The target is a rubredoxin-like domain-containing protein from Methanobrevibacter.

Target sequence: MSKYSLFLCDNCDFQYEHVDRVFYFNEDLTEINEEALMIMTSRAKTASLISGFILVWYCPHCKEFVTEYDLTDNKSDLSINEVEQLIRKVSKHENIIFFLEIVGEDGIHQGPYNAYRKCGKCGNVVDSIWNFDKCPACNKGKLHLVDKFIFD

Starting minibinder sequence: MISFEELKDIVRRYVDIGPVNFNLDGVSVRFFKDDDGVIVARLRNFDKERDGALFEFLKQVLIELNLEQQ

Computed backbone of the complex, before any changes:
Amino acid sequence: MSKYSLFLCDNCDFQYEHVDRVFYFNEDLTEINEEALMIMTSRAKTASLISGFILVWYCPHCKEFVTEYDLTDNKSDLSINEVEQLIRKVSKHENIIFFLEIVGEDGIHQGPYNAYRKCGKCGNVVDSIWNFDKCPACNKGKLHLVDKFIFD
Amino acid sequence: MISFEELKDIVRRYVDIGPVNFNLDGVSVRFFKDDDGVIVARLRNFDKERDGALFEFLKQVLIELNLEQQ
């Protein structure tokens, strides 16, 4: 089961799609592919040596989206630092952070790179866009949930 | 297939009474209101590559239905 939600601003043209997303590299590690994961596991993602999940956050200080790459499923011979450098080279996103899950004895998953989600540019704590009182683009409107889908 | 206006009218008329079910191009589509009053579409047998046009159609139906409520 997966979910899709669409939020629209009631004052401007801003919109936000909330859906699980995945990334995976092609075989020669020169291109990154990103897609919405709505109802099925991508075989291309499963076959890729470098793949994972994408989470999207918002930095209110920089007024931009922050893209988090989850690096937990690295099957390549590259180190974490090498994977990070590769993603920064080929990613279309400008504000990038990384997550690596570590399973502690208490069962809580944490990445060694980021115990708290922080903006990749300014370092301030980031949050989900639907937690904001005002539209992040215009600072006047409110976001309204206008599409909600559940896929079995 | 059912037209945009027909689908919207049927869902608008009945969704407050209970779930409204359709089979659209082999996709099972169930409309209902969640606890926050948002009209939701639950899909079964949906294929992202095969049913993309249906998904775009349903997105517009829900956008209009949910905007009408406010």
């Amino acid at each position: 089961m997966s979910k899709y939600s669409l939020f629209l601003c009631d004052n401007c043209d801003f919109q936000y799609e909330h859906v699980d997303r995945v990334f995976y590299f092609n075989e020669d590690l020169t291109e990154i592919n990103e897609e919405a994961l709505m109802i099925m596991t991508s075989r291309a993602k499963t076959a890729s040596l470098i793949s994972g999940f994408i989470l999207v956050w918002y930095c209110p200080h920089c007024k931009e989206f922050v893209t988090e790459y989850d690096l937990t499923d690295n099957k390549s011979d590259l180190s974490i630092n090498e994977v990070e450098q590769l993603i920064r080279k080929v990613s279309k996103h400008e504000n990038i952070i990384f997550f690596l899950e570590i399973v502690g004895e208490d069962g809580i998953h944490q990445g060694p790179y980021n115990a708290y989600r922080k903006c990749g540019k300014c370092g301030n704590v980031v949050d989900s866009i639907w937690n904001f009182d005002k539209c992040p683009a215009c600072n006047k409107g409110k976001l309204h949930l206008v599409d909600k889908f559940i896929f079995d | 297939m059912i037209s945009f206006e027909e689908l919207k009218d049927i869902v608008r008329r009945y969704v407050d009474i209970g779930p409204v079910n359709f089979n659209l191009d082999g996709v099972s589509v169930r409309f209902f209101k969640d606890d926050d009053g948002v009209i939701v579409a639950r899909l079964r047998n949906f294929d992202k590559e095969r049913d993309g046009a249906l998904f775009e159609f349903l997105k517009q139906v829900l956008i209009e239905l949910n905007l009408e409520q406010q």

All structures and binding outcomes here are computer predictions, not measurements.

Trial 1 made p.Ile63Val and p.Asn66Asp in the binder's second helix, and predicted affinity fell sharply. In the parent, the best design so far, Ile63 lay against target Leu6, Val146 and Asp147, while Asn66 hydrogen-bonded to the backbone of target Val146. The variant could not be placed reliably. Valine is shorter, and aspartate lacks asparagine's hydrogen-bond donor, so either replacement might have loosened the helix's hold.

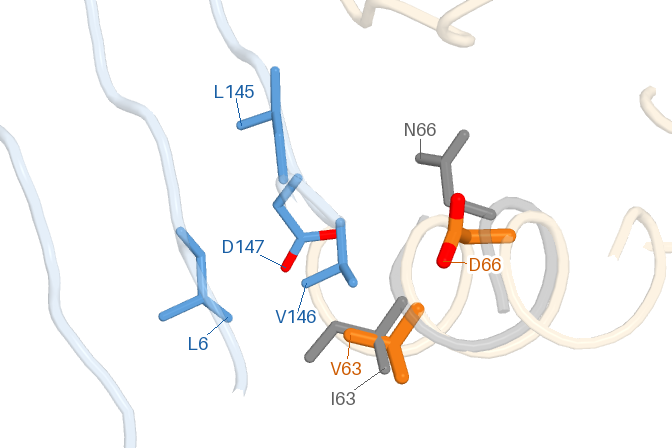
Replacements p.Ile63Val and p.Asn66Asp near target Leu6, Val146 and Asp147, with old side chains gray, new ones orange and target residues blue. Only one of the repeated predictions is pictured each time, with dashes for its possible hydrogen bonds; the text follows the consensus of the predictions, so the two can differ.

With p.Phe46Arg in a loop and p.Phe55Leu in the second helix, trial 2 ranked far lower. Arg46 kept contact with target Phe151 but not target Ile39. Phe55 had touched target Tyr4, Met38, Phe149 and Phe151, whereas leucine reached only the two phenylalanines. Binder Ile63 also left target Leu6. Removing two rings from a largely nonpolar surface was a plausible cause.

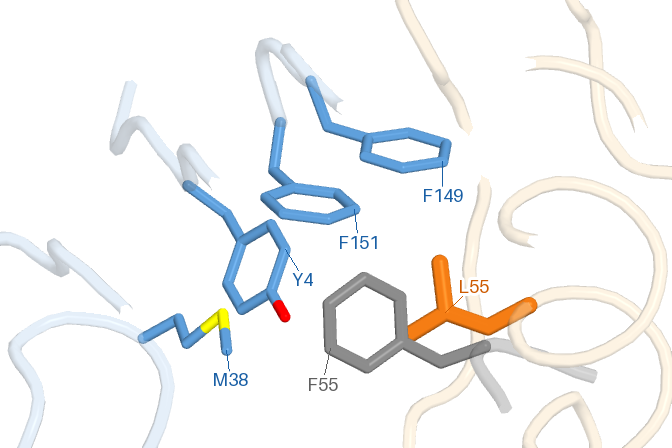
Replacement p.Phe55Leu beside target Tyr4, Met38, Phe149 and Phe151.

Trial 3 combined p.Leu43Met and p.Phe55Ile and was strongly disfavored by the calculation. Leu43, in the binder's third strand, had formed backbone hydrogen bonds with target Ile150 and Asp152 and rested on target Phe149 and Phe151. No dependable complex emerged. Both replacements stayed hydrophobic, suggesting that this aromatic patch also required the proper shape.

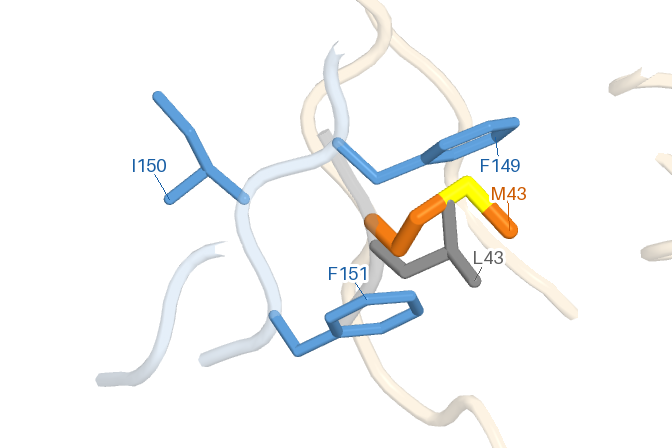
Replacement p.Leu43Met near target Phe149, Ile150 and Phe151.

For trial 4, p.Ala41Ser and p.Arg44Ile in the third strand, the predicted effect was negative. Serine preserved alanine's backbone bonds to target Lys148 and Ile150 and its contact with target Phe149. Ile44 still touched target Asp152 but could not form arginine's salt bridge. The cost may have come from that lost charge pair or from a hydroxyl beside a nonpolar ring.

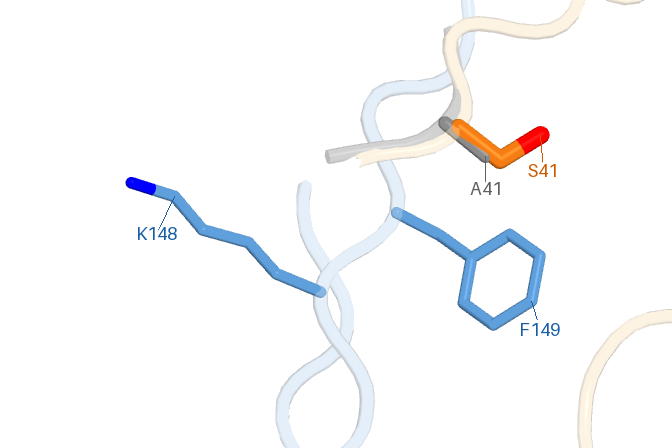
Replacement p.Ala41Ser next to target Lys148 and Phe149.

Trial 5, p.Asp34Asn in the second strand with p.Lys48Arg in the loop, ranked much worse. Asp34 had made a salt bridge with target Lys148. Binder Lys48 had paired with target Glu35, bonded to the backbone of target Ala36 and touched target Met38. The variant's position was uncertain, and the old contacts did not explain why such conservative replacements cost so much.

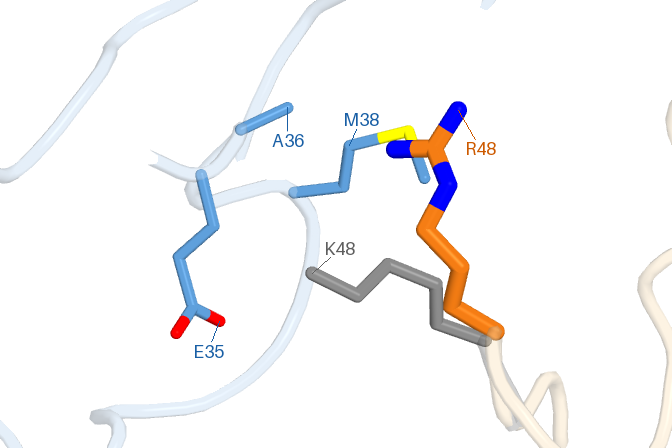
Replacement p.Lys48Arg, laid onto the parent's pose, with target Glu35, Ala36 and Met38.

Trial 6 introduced p.Phe46Trp and p.Asn66His, and predicted affinity fell. Tryptophan touched target Phe151 but not target Ile39. Histidine stayed against target Val146, although its hydrogen bond moved to the backbone of target Leu145. Binder Ile63 lost target Asp147, and binder Leu67 lost target Val146, suggesting that the end of the helix sat less snugly.

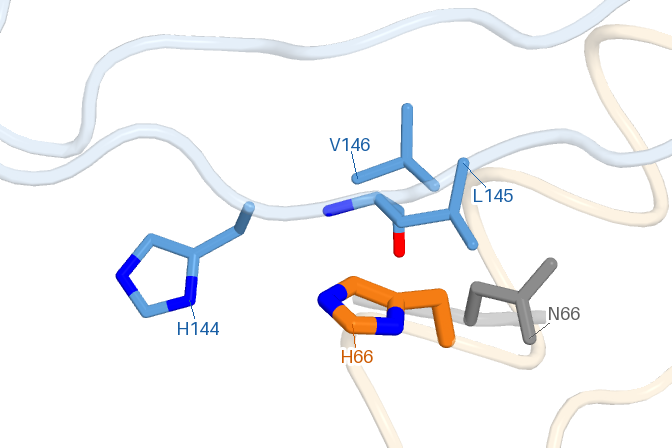
Replacement p.Asn66His alongside target His144, Leu145 and Val146.

The pair p.Asp34Ser and p.Phe55Tyr ranked far below the parent in trial 7. No trustworthy arrangement of the chains was found. Serine removed the charge facing target Lys148, while tyrosine added a hydroxyl to a ring nestled among target aromatics and Met38. A hydroxyl there might lack room or a bonding partner, though its effect was not isolated.

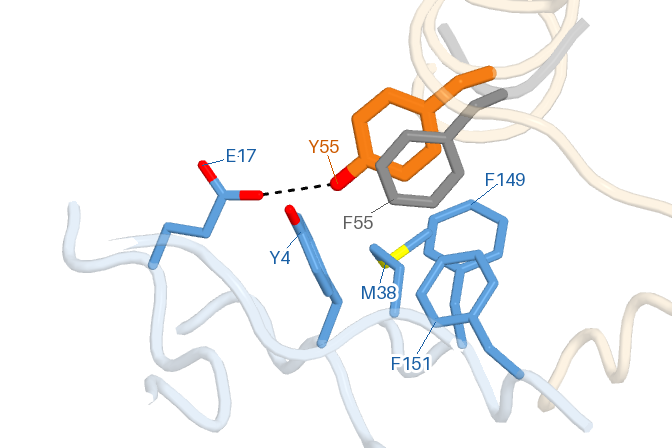
Replacement p.Phe55Tyr among target Tyr4, Glu17, Met38, Phe149 and Phe151.

In trial 8, p.Ile39Glu and p.Leu62Tyr had a strongly negative predicted effect. Binder Ile39, in the third strand, had only grazed target Lys148, and Leu62, in the second helix, had leaned on target Phe149. The variant had no well-defined placement. Tyrosine may have crowded Phe149, or glutamate, which suits strands less than isoleucine does, may have unsettled the binder.

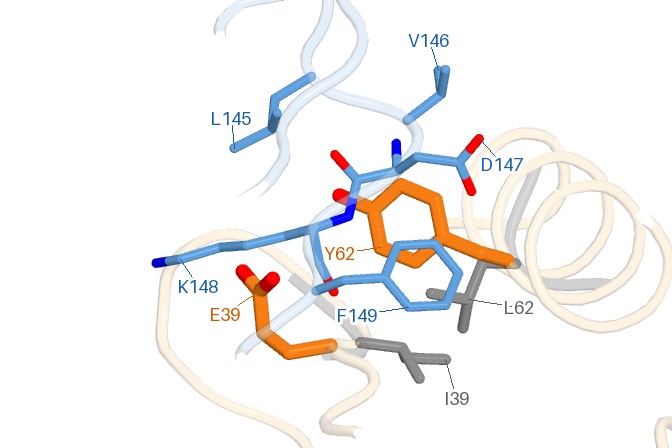
Replacements p.Leu62Tyr and p.Ile39Glu, laid onto the parent's pose, near target Asp147, Lys148 and Phe149.

Trial 9 paired p.Arg42Ser in the third strand with p.Leu67Tyr in the second helix and ranked lower. Arg42 had lain across target Ile150 and formed a salt bridge with target Asp152, whereas serine scarcely reached Ile150. Tyr67 retained leucine's contact with target Val146, and the backbone of binder Ile63 gained a hydrogen bond to target Asp147. Losing arginine's reach and charge seemed the likelier cost.

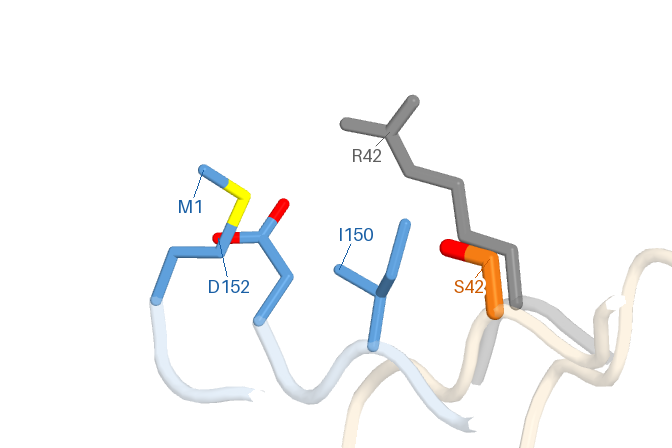
Replacement p.Arg42Ser near target Met1, Ile150 and Asp152.

When trial 10 made p.Asp47Asn and p.Leu58Pro, predicted affinity fell steeply. Asp47, in the binder's loop, had merely brushed target Ile39, while Leu58 met target Phe149 from the second helix. The complex could not be modelled with confidence. Proline lacks the backbone hydrogen that a helix needs, so distortion of this helix was a reasonable suspicion.

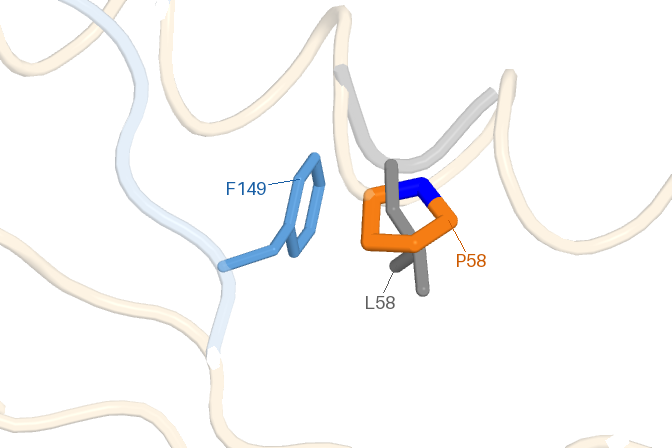
Replacement p.Leu58Pro opposite target Phe149.

Trial 11 carried p.Phe55Trp and p.Leu62Phe, and the calculation heavily disfavored it. Both original side chains had contacted target Phe149 from the same helix face, and the variant had no reliable binding position. Enlarging both may have overfilled the space around that ring.

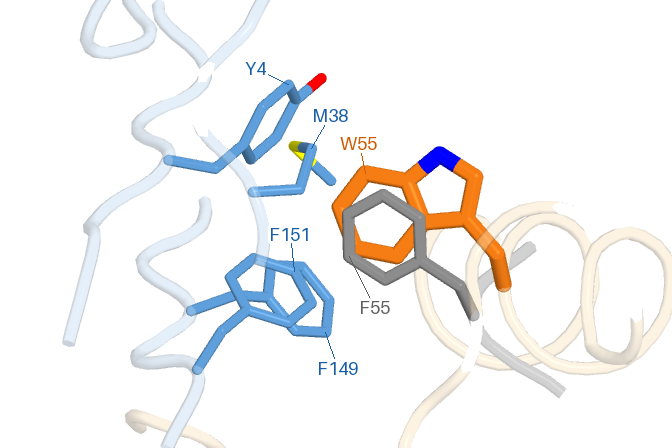
Replacement p.Phe55Trp with target Tyr4, Met38, Phe149 and Phe151.

Trial 12, p.Ile39Trp with p.Lys48Glu, ranked about level with the parent, which was retained. Like isoleucine, binder Trp39 hardly touched target Lys148. Glu48 stayed against target Met38 but gave up the bonds to target Glu35 and Ala36, and binder Phe55 lost its contact with Met38. Tolerance of a charge reversal suggested that the loop's salt bridge contributed little, unless tryptophan compensated.

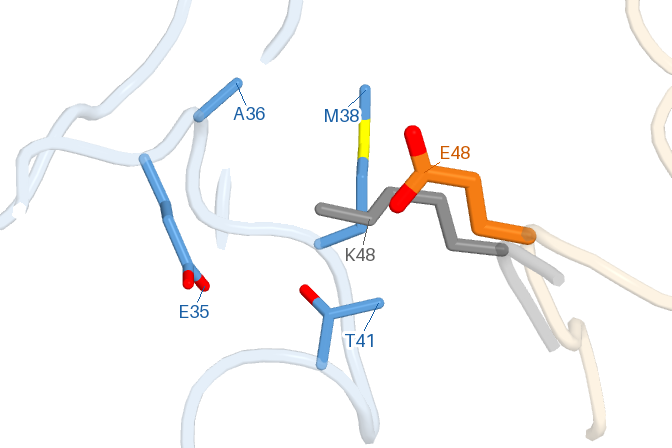
Replacement p.Lys48Glu near target Glu35, Ala36, Met38 and Thr41.

Trial 13 joined p.Asp47Ser to p.Ile63Val and ranked worse. Serine made no lasting target contact, but aspartate had made little. Val63 kept target Val146, lost target Leu6, and exchanged packing against target Asp147 for a hydrogen bond from its own backbone. Valine's short, branched side chain may have suited this helical site poorly, although serine could have contributed.

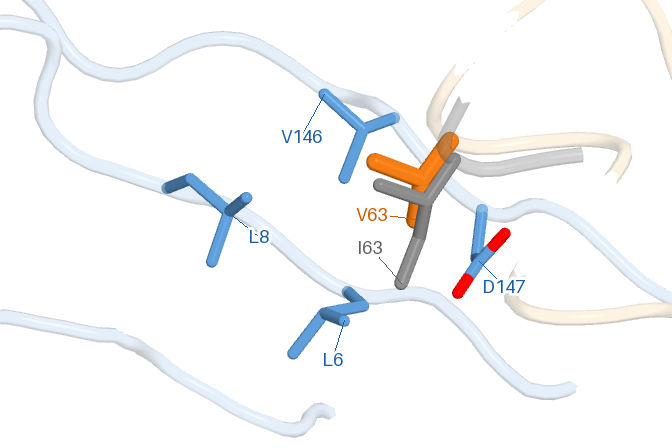
Replacement p.Ile63Val facing target Leu6, Leu8, Val146 and Asp147.

With p.Leu58Met and p.Ile63Met in trial 14, predicted affinity rose, and this design became the parent. Met58 kept the contact with target Phe149. Met63 touched target Val146 and bonded through its backbone to target Asp147, while losing target Leu6. Binder Leu62 gained contact with Asp147, and the salt bridge from binder Asp34 to target Lys148 disappeared. Val63 had shown the same contacts as Met63, so those alone did not explain the gain. Flexible, helix-friendly methionine may have fitted better at either position.

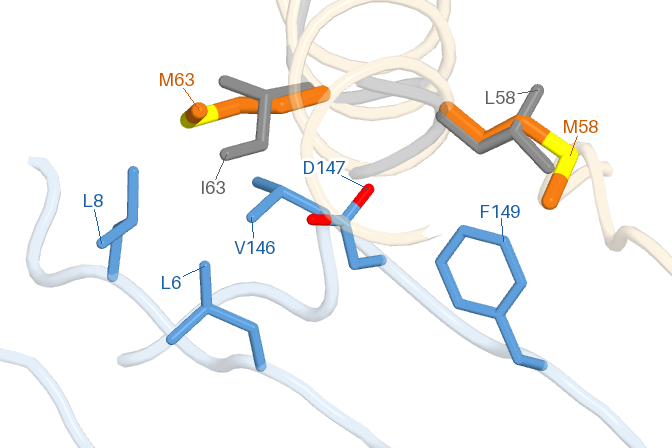
Replacements p.Ile63Met and p.Leu58Met near target Leu6, Leu8, Val146, Asp147 and Phe149.

Trial 15 added p.Val38Asp and p.Ala41Arg to the new parent and ranked far lower. Binder Val38, in the third strand, had rested on target Leu145, and Ala41 had sat against target Phe149 where the two backbones paired. No credible placement was obtained. Aspartate would suit a leucine neighbor poorly, and arginine probably needed more room than alanine's site offered.

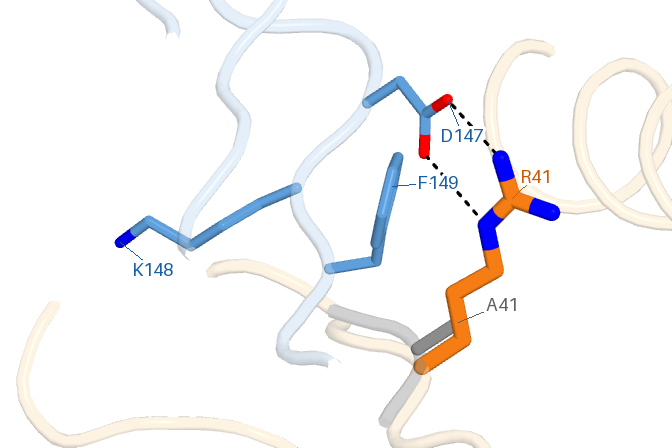
Replacement p.Ala41Arg beside target Asp147, Lys148 and Phe149.

The predicted effect of p.Ala41Trp and p.Arg42Phe, in trial 16, was severely negative. The binder's position was left unresolved. Tryptophan put a large ring where a methyl group had met target Phe149, and phenylalanine could not reproduce Arg42's salt bridge with target Asp152. Crowding, loss of charge or both could have been responsible.

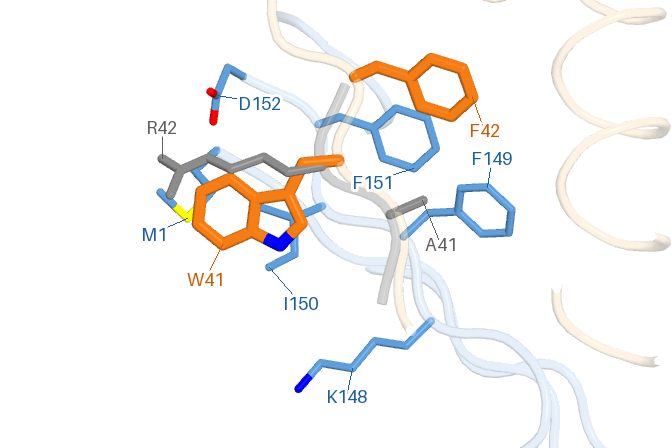
Replacements p.Ala41Trp and p.Arg42Phe, laid onto the parent's pose, near target Phe149, Ile150 and Asp152.

Trial 17 made p.Arg42Ala and p.Phe46Ile and was disfavored by the calculation. Alanine lost target Asp152 and made only marginal contact with target Ile150, much as serine had. Ile46 maintained the contact with target Phe151, while binder Lys48 lost target Met38. The result again suggested a role for arginine, without excluding one for the ring at position 46.

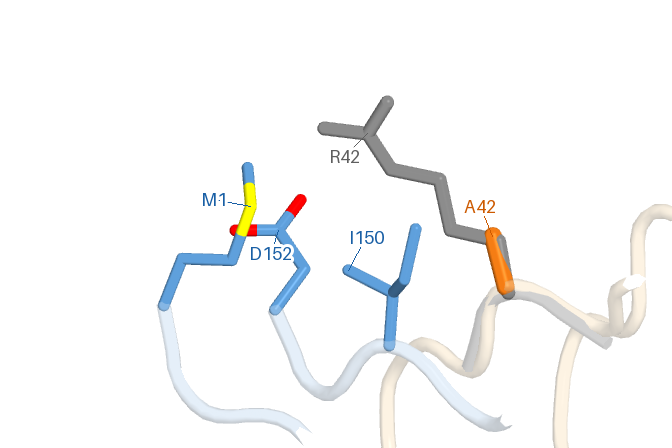
Replacement p.Arg42Ala near target Met1, Ile150 and Asp152.

Trial 18 brought together p.Phe22Gln and p.Lys48Ala, ranked higher, and became the parent. Position 22, in the binder's first strand, had no persistent target contact before or after. In the previous parent, Lys48 had only touched target Met38, and alanine touched target Ile39 instead. A small nonpolar group may have suited that surface, but an indirect effect of Gln22 was also possible.

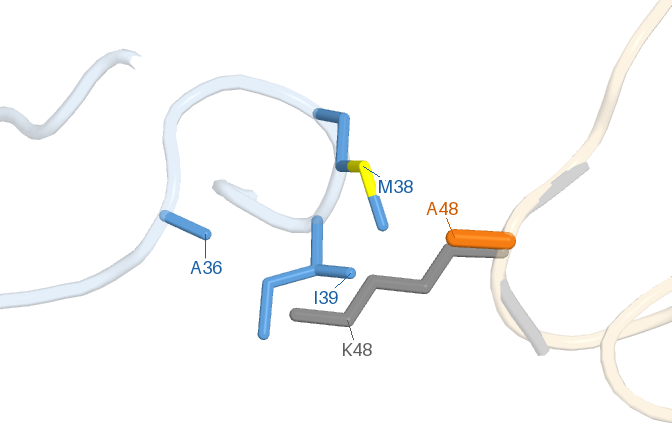
Replacement p.Lys48Ala next to target Ala36, Met38 and Ile39.

That design was the best overall. It carried p.Phe22Gln, p.Lys48Ala, p.Leu58Met and p.Ile63Met, ranked far above the starting design, and had a confidently predicted interface.

Final sequence: MISFEELKDIVRRYVDIGPVNQNLDGVSVRFFKDDDGVIVARLRNFDAERDGALFEFMKQVLMELNLEQQ

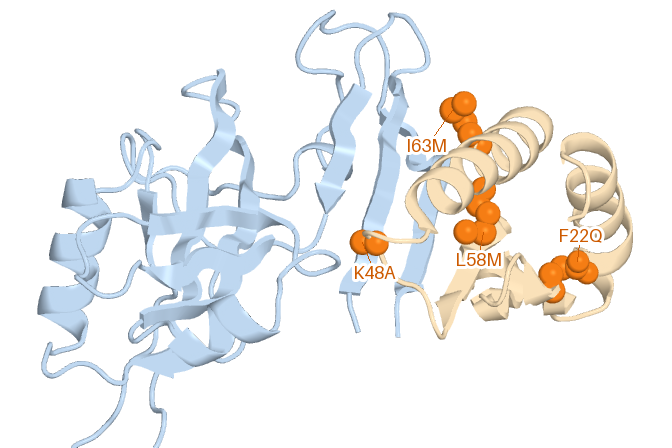
The whole final complex, with the target pale blue, the binder pale orange and side chains that differ from the start as orange spheres.

Because replacements came in pairs, the preferences at single positions remained inferences. The predictions favored a binder strand paired with the target's terminal strand, through backbone bonds from Ala41 and Leu43 to target Lys148, Ile150 and Asp152. Along that strand, they favored a small side chain at 41, nonpolar ones at 38, 40 and 43 against target Leu145, Ile150 and Phe151, and arginines at 42 and 44 near target Asp152.

On the binder's second helix, they favored Phe55 against target Tyr4, Met38, Phe149 and Phe151, with Met58, Lys59 and Leu62 also covering Phe149. Met63, Asn66 and Leu67 gathered around target Val146, with asparagine supplying a hydrogen bond to its backbone. In the loop, the favored design kept Phe46 on target Phe151 and had alanine at 48. Salt bridges from binder positions 34 and 48 appeared dispensable.

The predictions disfavored designs with bulk at binder position 41, a charge at 38, proline at 58, aromatic rings at 62 or valine at 63, and every design that replaced Arg42, Phe46, Phe55 or Asn66.